The target is a ferrous iron transporter FeoA-like domain-containing protein from Bacillota.

Target sequence: MKTLEQLNIGDKMIVKNLSKESTVRRRLLDMGITPGVSLEVTGKAPFGDPIEILVRGYKLSLRKNEAESVMGE

Starting nanobody, numbered sequentially along the chain: QVQLQESGGGLVQPGGSLRLSCAASGSVSGIILMGWYRQAPGKQREQVATINSIGTPYYADSVKGRFTISRDNAKNTVYLQMNSLKPEDTAVYYCNALSLIGEDTVEESWGQGTQVTVSS

Co-folded model of the target and the binder:
């Protein structure tokens, strides 16, 4: 089990869990980052903020704390 | 369960416009995303435009600037305004809804599809 923040460009993940912190969790759900979804890291700044991903056919830019709150395999 | 009813497809000349509608019914309070996917003959289904419950849209690069997704929360309906249509936009357009059931369960619902044909 890894966090999204731990992935490198080109890596893929199937999301298993989201943070229980309600504000971050809701923001992730509203972006389409849900349990069961697959995603791919398409860009990553040197310190891991922001992180660009492809999910559901569209690209998202995530802050480091948002990426740390997404867990999967 | 969520049921989706699509309308608004048809035949239009290049450069023309169409407006698709998708009305959601059933267990609509759990919907977190709604939107449109399309599938042309011999191609994989692709995302076109998606909108979340607070009105934030997400577009495929190929339609940015030409298509606009919007939502009427009172009617649980999403609209896709398609302008400057090209022959490459010809496809069956499917409405999609993503619902959160409880805390961790996600349910996906699909409409029957509506044909959009862009031809001279």
């Amino acid at each position: 089990m890894k966090t999204l923040e731990q992935l490198n460009i080109g890596d893929k993940m199937i999301v298993k869990n989201l943070s229980k912190e309600s504000t971050v969790r809701r923001r992730l759900l509203d972006m389409g980052i849900t349990p069961g979804v697959s995603l791919e890291v398409t860009g990553k700044a040197p310190f891991g903020d922001p992180i660009e991903i492809l999910v559901r056919g569209y690209k998202l830019s995530l802050r480091k704390n948002e990426a740390e709150s997404v867990m999967g395999e | 369960q969520v049921q989706l009813q699509e309308s608004g497809g048809g035949l239009v000349q290049p450069g023309g416009s169409l407006r698709l509608s998708c009305a959601a019914s059933g267990s609509v309070s759990g919907i977190i995303l709604m939107g449109w996917y399309r599938q042309a003959p011999g191609k994989q289904r692709e995302q076109v435009a998606t909108i979340n419950s607070i009105g934030t849209p997400y577009y495929a690069d190929s339609v940015k600037g030409r298509f606009t997704i919007s939502r009427d929360n009172a009617k649980n309906t999403v609209y896709l305004q398609m302008n400057s249509l090209k022959p490459e936009d010809t496809a069956v357009y499917y409405c999609n809804a993503l619902s959160l059931i409880g805390e961790d369960t996600v349910e996906e619902s699909w409409g029957q599809g509506t044909q959009v044909t862009v031809s001279s």

All structures and binding outcomes here are computed predictions, with no affinity measurements behind them.

## Trial 1: Y58L and L98P

Q: The binder's Y58, in CDR2, packs against target Y58 and L60, while its L98, in CDR3, rests on target R56. What do Y58L and L98P do together?

A: They are predicted to destabilize the complex greatly, so the starting design remains the incumbent. No reliable pose emerges. Losing the ring or constraining CDR3 with proline could each be responsible.

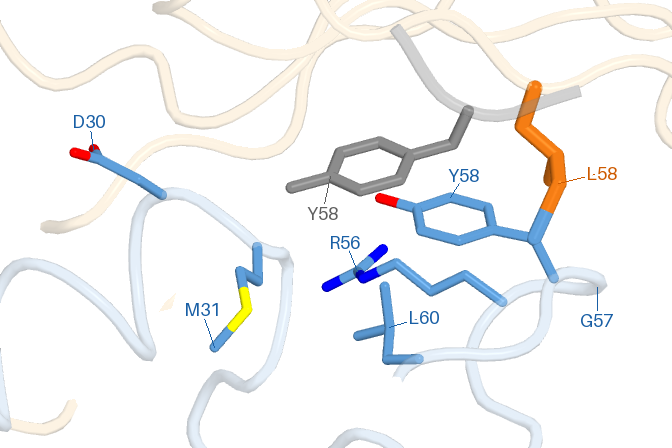
Y58L near target M31, Y58 and L60, with the old side chain gray, the new one orange and target residues blue. In every panel, a dashed line is a polar contact in that particular model; the description keeps to bonds found in a majority of the models.

## Trial 2: S53Y and E103Q

Q: Binder S53, in CDR2, grazes target R26 and D30, and the backbone of E103, in CDR3, hydrogen-bonds to target R25. How do S53Y and E103Q fare?

A: Predicted stability falls, and both are dropped. Y53 packs against D30 and Q103 keeps the backbone bond, so the contacts do not explain the loss.

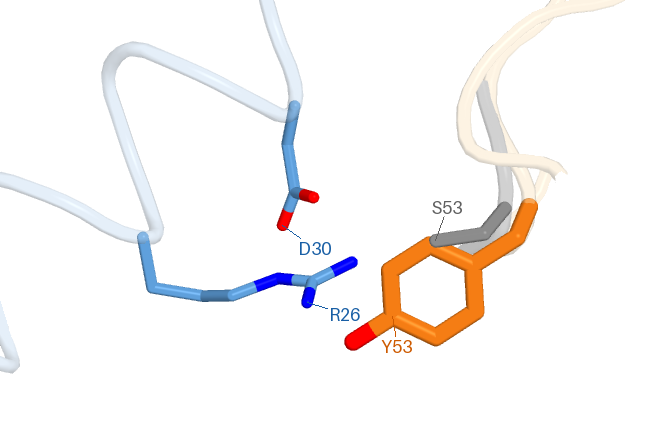
S53Y beside target R26 and D30.

## Trial 3: I54R

Q: Binder I54, in CDR2, has no lasting contact with the target. What happens with I54R?

A: The mutation is predicted to stabilize the complex and joins the incumbent. R54 forms a salt bridge with target D30. The gain probably comes from placing a positive charge near this acidic helix residue.

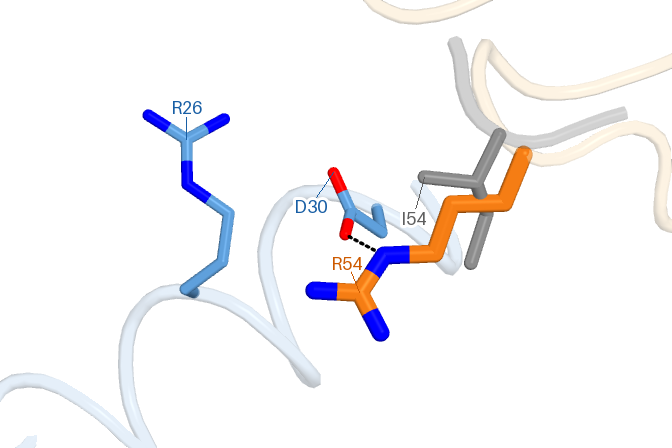
I54R with target R26 and D30.

## Trial 4: S53R and Y58F

Q: Binder S53 brushes target D30, and binder Y58 lies against target Y58 and L60. What follows from S53R with Y58F?

A: This pair is predicted to stabilize the complex, and both are carried forward. R53 makes a salt bridge with D30, despite the nearby positive charge of target R26. F58 keeps both packing partners and adds target M31, perhaps because a ring without a hydroxyl suits this hydrophobic patch. Neither mutation can be credited alone.

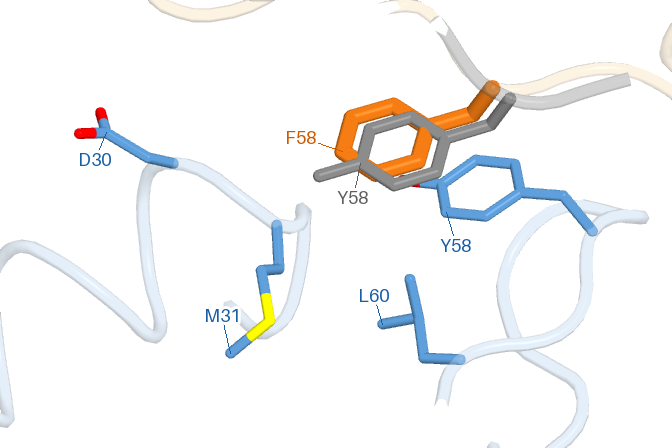
Y58F among target D30, M31, Y58 and L60.

## Trial 5: G30S and F58I

Q: Binder G30, in CDR1, makes no steady target contact, whereas F58 packs against target M31, Y58 and L60. What is the effect of G30S and F58I?

A: The prediction is a less stable complex, and the incumbent stays. S30 adds no contact, and I58 retains only target Y58, suggesting that it covers the patch less well. Binder Y37 gains a hydrogen bond to the backbone of target R56, but binder Q47 leaves R56 and binder D104 loses its salt bridge with target R25.

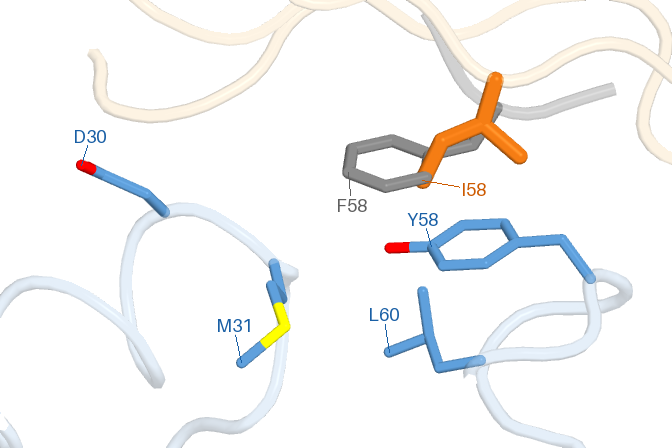
F58I next to target M31, Y58 and L60.

## Trial 6: L98F

Q: Binder L98 sits against R56, in a target loop. How does L98F compare?

A: It is predicted to destabilize the complex severely and is discarded. F98 still packs against R56, and binder L33 now does too. The contacts give no clear cause, though the ring may fit this space poorly.

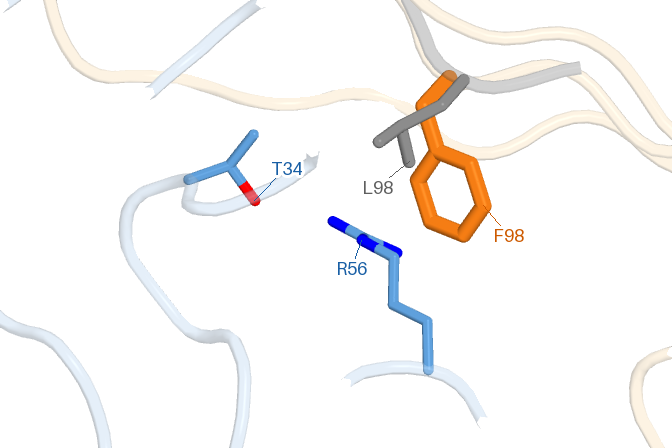
L98F with target T34 and R56.

## Trial 7: F58V and L98E

Q: Binder F58 covers target M31, Y58 and L60, and L98 contacts target R56. What comes of F58V with L98E?

A: A large destabilization is predicted, so neither is kept. The pose shifts: E98 forms a salt bridge with R56, while V58 touches target G57 and Y58 but misses M31 and L60. Framework residue Q47 loses target R56, G57 and Y58. The new charge pair and a few contacts gained elsewhere apparently cannot offset the lost packing.

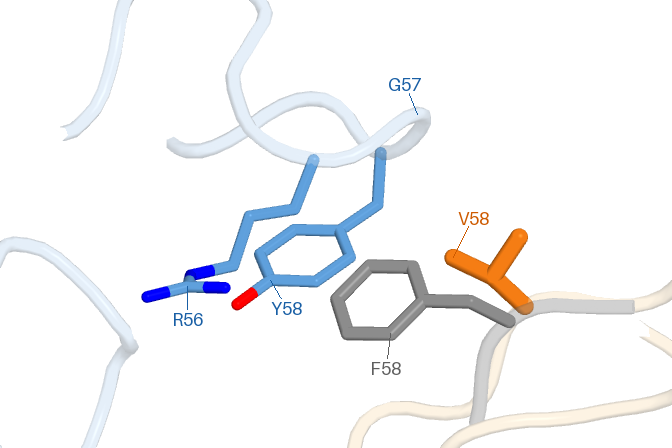
F58V near target R56, G57 and Y58, with the old binder laid onto the new pose.

## Trial 8: R53K and E103R

Q: Binder R53 pairs with target D30 close to target R26, and E103 bonds to target R25 through its backbone. What do R53K and E103R change?

A: Predicted stability is about the same, and the incumbent stands. K53 remains near R26 but lacks the salt bridge. R103 keeps the backbone bond while bringing positive charge close to R25. Unless their effects cancel, neither the bridge nor the charge at 103 seems to matter much.

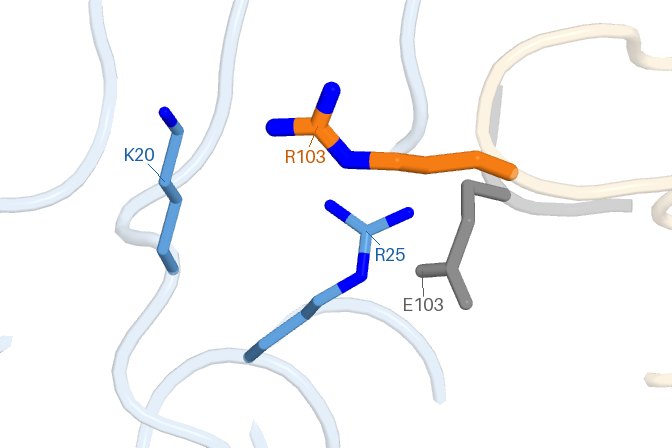
E103R alongside target K20 and R25.

## Trial 9: I32Y and E103S

Q: Binder I32, in CDR1, lightly touches target L29 and T34 in the incumbent, and E103 makes its backbone bond to target R25. What about I32Y with E103S?

A: Together they are predicted to destabilize the complex sharply, and both are set aside. Y32 packs against L29 and T34, and S103 preserves the bond. The contacts leave the loss unexplained, although tyrosine may be too bulky here.

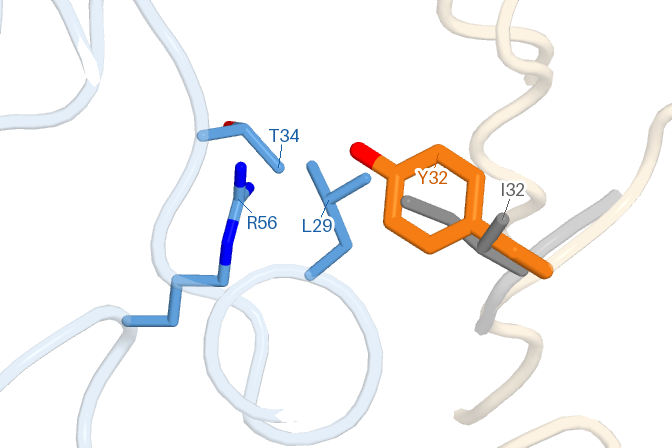
I32Y near target L29, T34 and R56.

## Trial 10: L98R

Q: Binder L98 offers a nonpolar surface to target R56. What does L98R do?

A: The modelled complex is far less stable, and the incumbent is unchanged. No pose can be trusted, so the new contacts are unknown. Repulsion from R56 is plausible, but the loss with phenylalanine suggests that leucine's shape also matters.

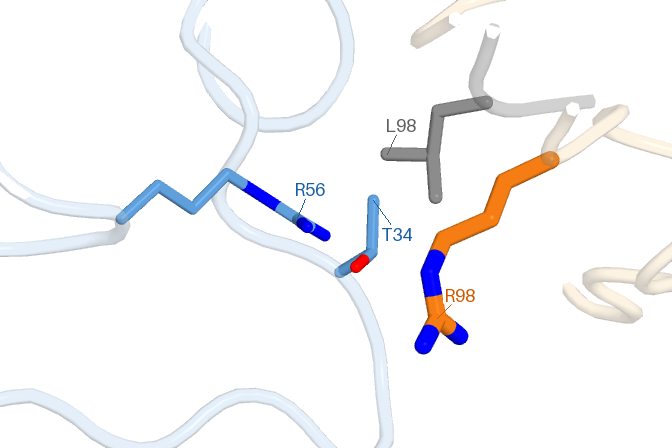
L98R beside target T34 and R56.

## Trial 11: I32L and T50L

Q: Binder I32 skims target L29 and T34, and T50, in CDR2, only just reaches target Y58. How do I32L and T50L perform?

A: They are predicted to stabilize the complex, giving a new incumbent. L32 packs against L29, and L50 against target Y58. Two glancing contacts become fuller hydrophobic ones, which likely explains the gain, though their shares are unknown.

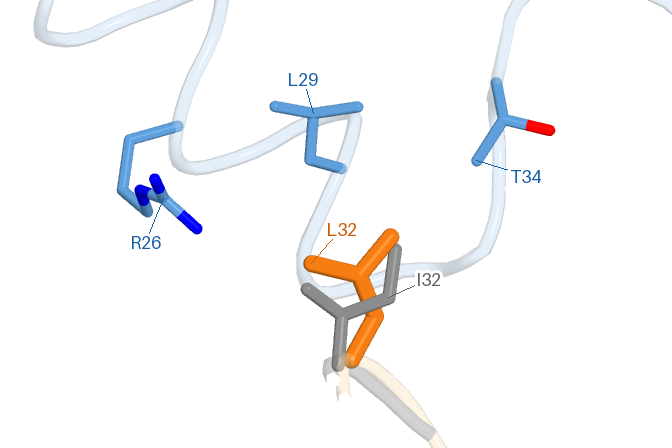
I32L with target R26, L29 and T34.

## Trial 12: L100G

Q: Binder L100, in CDR3, lies against L29 on the target helix. What results from L100G?

A: Destabilization is predicted, so leucine stays. G100 has no steady target contact, and binder L32 also loses L29, although binder L33 picks up target G32. The two leucines seem to cover L29 together, and glycine may also loosen the loop.

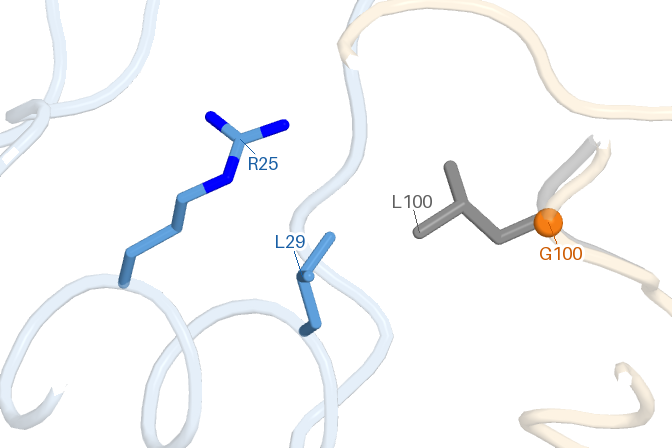
L100G near target R25 and L29.

## Trial 13: E103G

Q: Binder E103 hydrogen-bonds to target R25 through its main chain. What happens when E103G removes the side chain?

A: The complex is predicted to be about as stable as before, and the mutation is not adopted. G103 keeps the bond, which needs no side chain. Binder R53 loses its salt bridge with target D30, again suggesting that this bridge is dispensable.

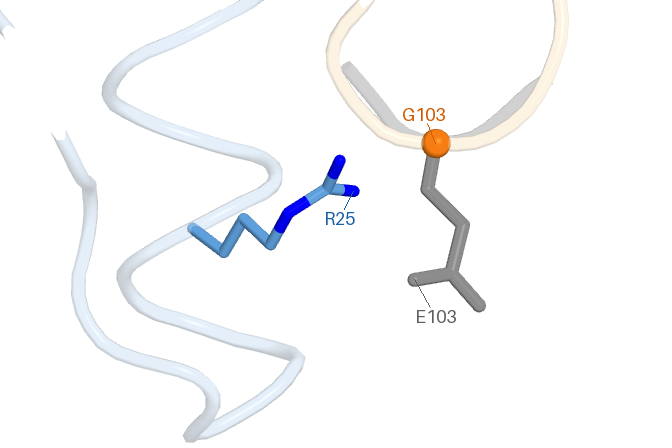
E103G beside target R25.

## Trial 14: E103A

Q: The incumbent still has E103, with its backbone bond to target R25. How does E103A fare?

A: Predicted stability hardly moves, and E103 is retained. A103 makes the same bond, supporting the inference that the backbone does the work here.

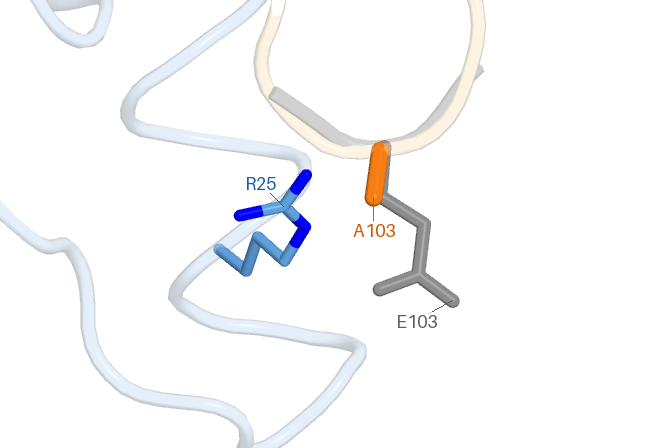
E103A with target R25.

## Trial 15: L33H and R54P

Q: Binder L33, in CDR1, grazes target D30, G32, R56 and Y58, while R54 now touches D30 only lightly. What do L33H and R54P bring?

A: They are predicted to destabilize the complex greatly and are dropped. The pose shifts, with H33 brushing R56 and Y58, and both P54 and binder R53 packing against D30. Binder N52 loses its packing and its hydrogen bond to the D30 backbone, and binder Q47 leaves R56. Proline may distort CDR2, but histidine could contribute too.

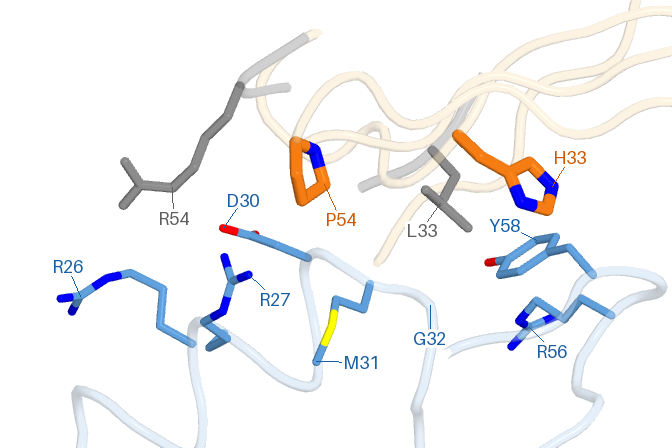
L33H and R54P around target D30, G32, R56 and Y58.

## Trial 16: F58M

Q: Binder F58 spans target M31, Y58 and L60. What is the effect of F58M?

A: A steep fall in stability is predicted, and phenylalanine stays. M58 packs only against target Y58, which gains hydrogen bonds with binder residues 47, 50 and 58. Binder L98 moves from target R56 to T34, binder V106 loses T34, and binder D61 loses its salt bridge with target K59. A flexible chain apparently cannot replace the ring's broad surface.

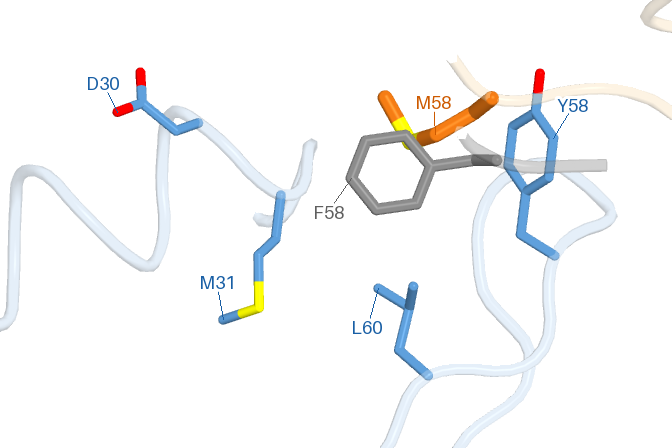
F58M among target D30, M31, Y58 and L60.

## What the target wants

The best design is the incumbent from trial 11, carrying I32L, T50L, S53R, I54R and Y58F. It is predicted to form a much more stable complex than the starting nanobody.

Final sequence: QVQLQESGGGLVQPGGSLRLSCAASGSVSGILLMGWYRQAPGKQREQVALINRRGTPFYADSVKGRFTISRDNAKNTVYLQMNSLKPEDTAVYYCNALSLIGEDTVEESWGQGTQVTVSS

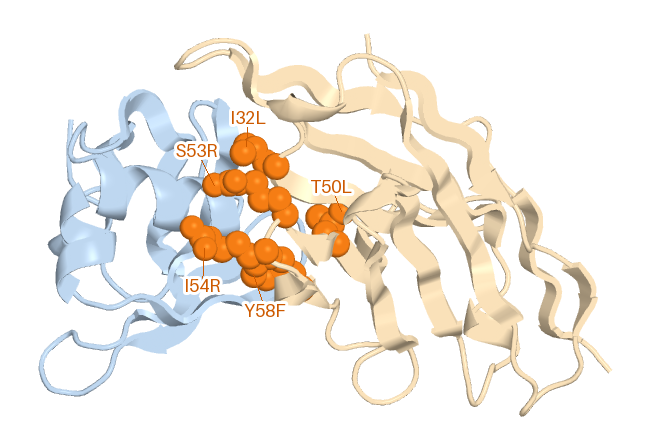
The whole final complex, with the target pale blue, the binder pale orange and the side chains that differ from the start as orange spheres.

The predictions favor well-fitted hydrophobic packing: binder F58 across target M31, Y58 and L60, L50 against target Y58, L32 and L100 on target L29, and L98 against target R56. They also favor arginine at binder 54, near target D30, although its salt bridge does not persist. Binder 103 accepts varied side chains, probably because it bonds through its backbone.

Binder Q47, N52, D61, D104 and V106 also contact the target in the final model, but none is mutated, so their preferences are untested.

The predictions argue against giving up the ring at binder 58, putting a ring or a charge at 98, or removing the side chain at 100. Tyrosine at 32 or 53, histidine at 33 and proline at 54 or 98 appear only in losing pairs, so the case against them is less certain.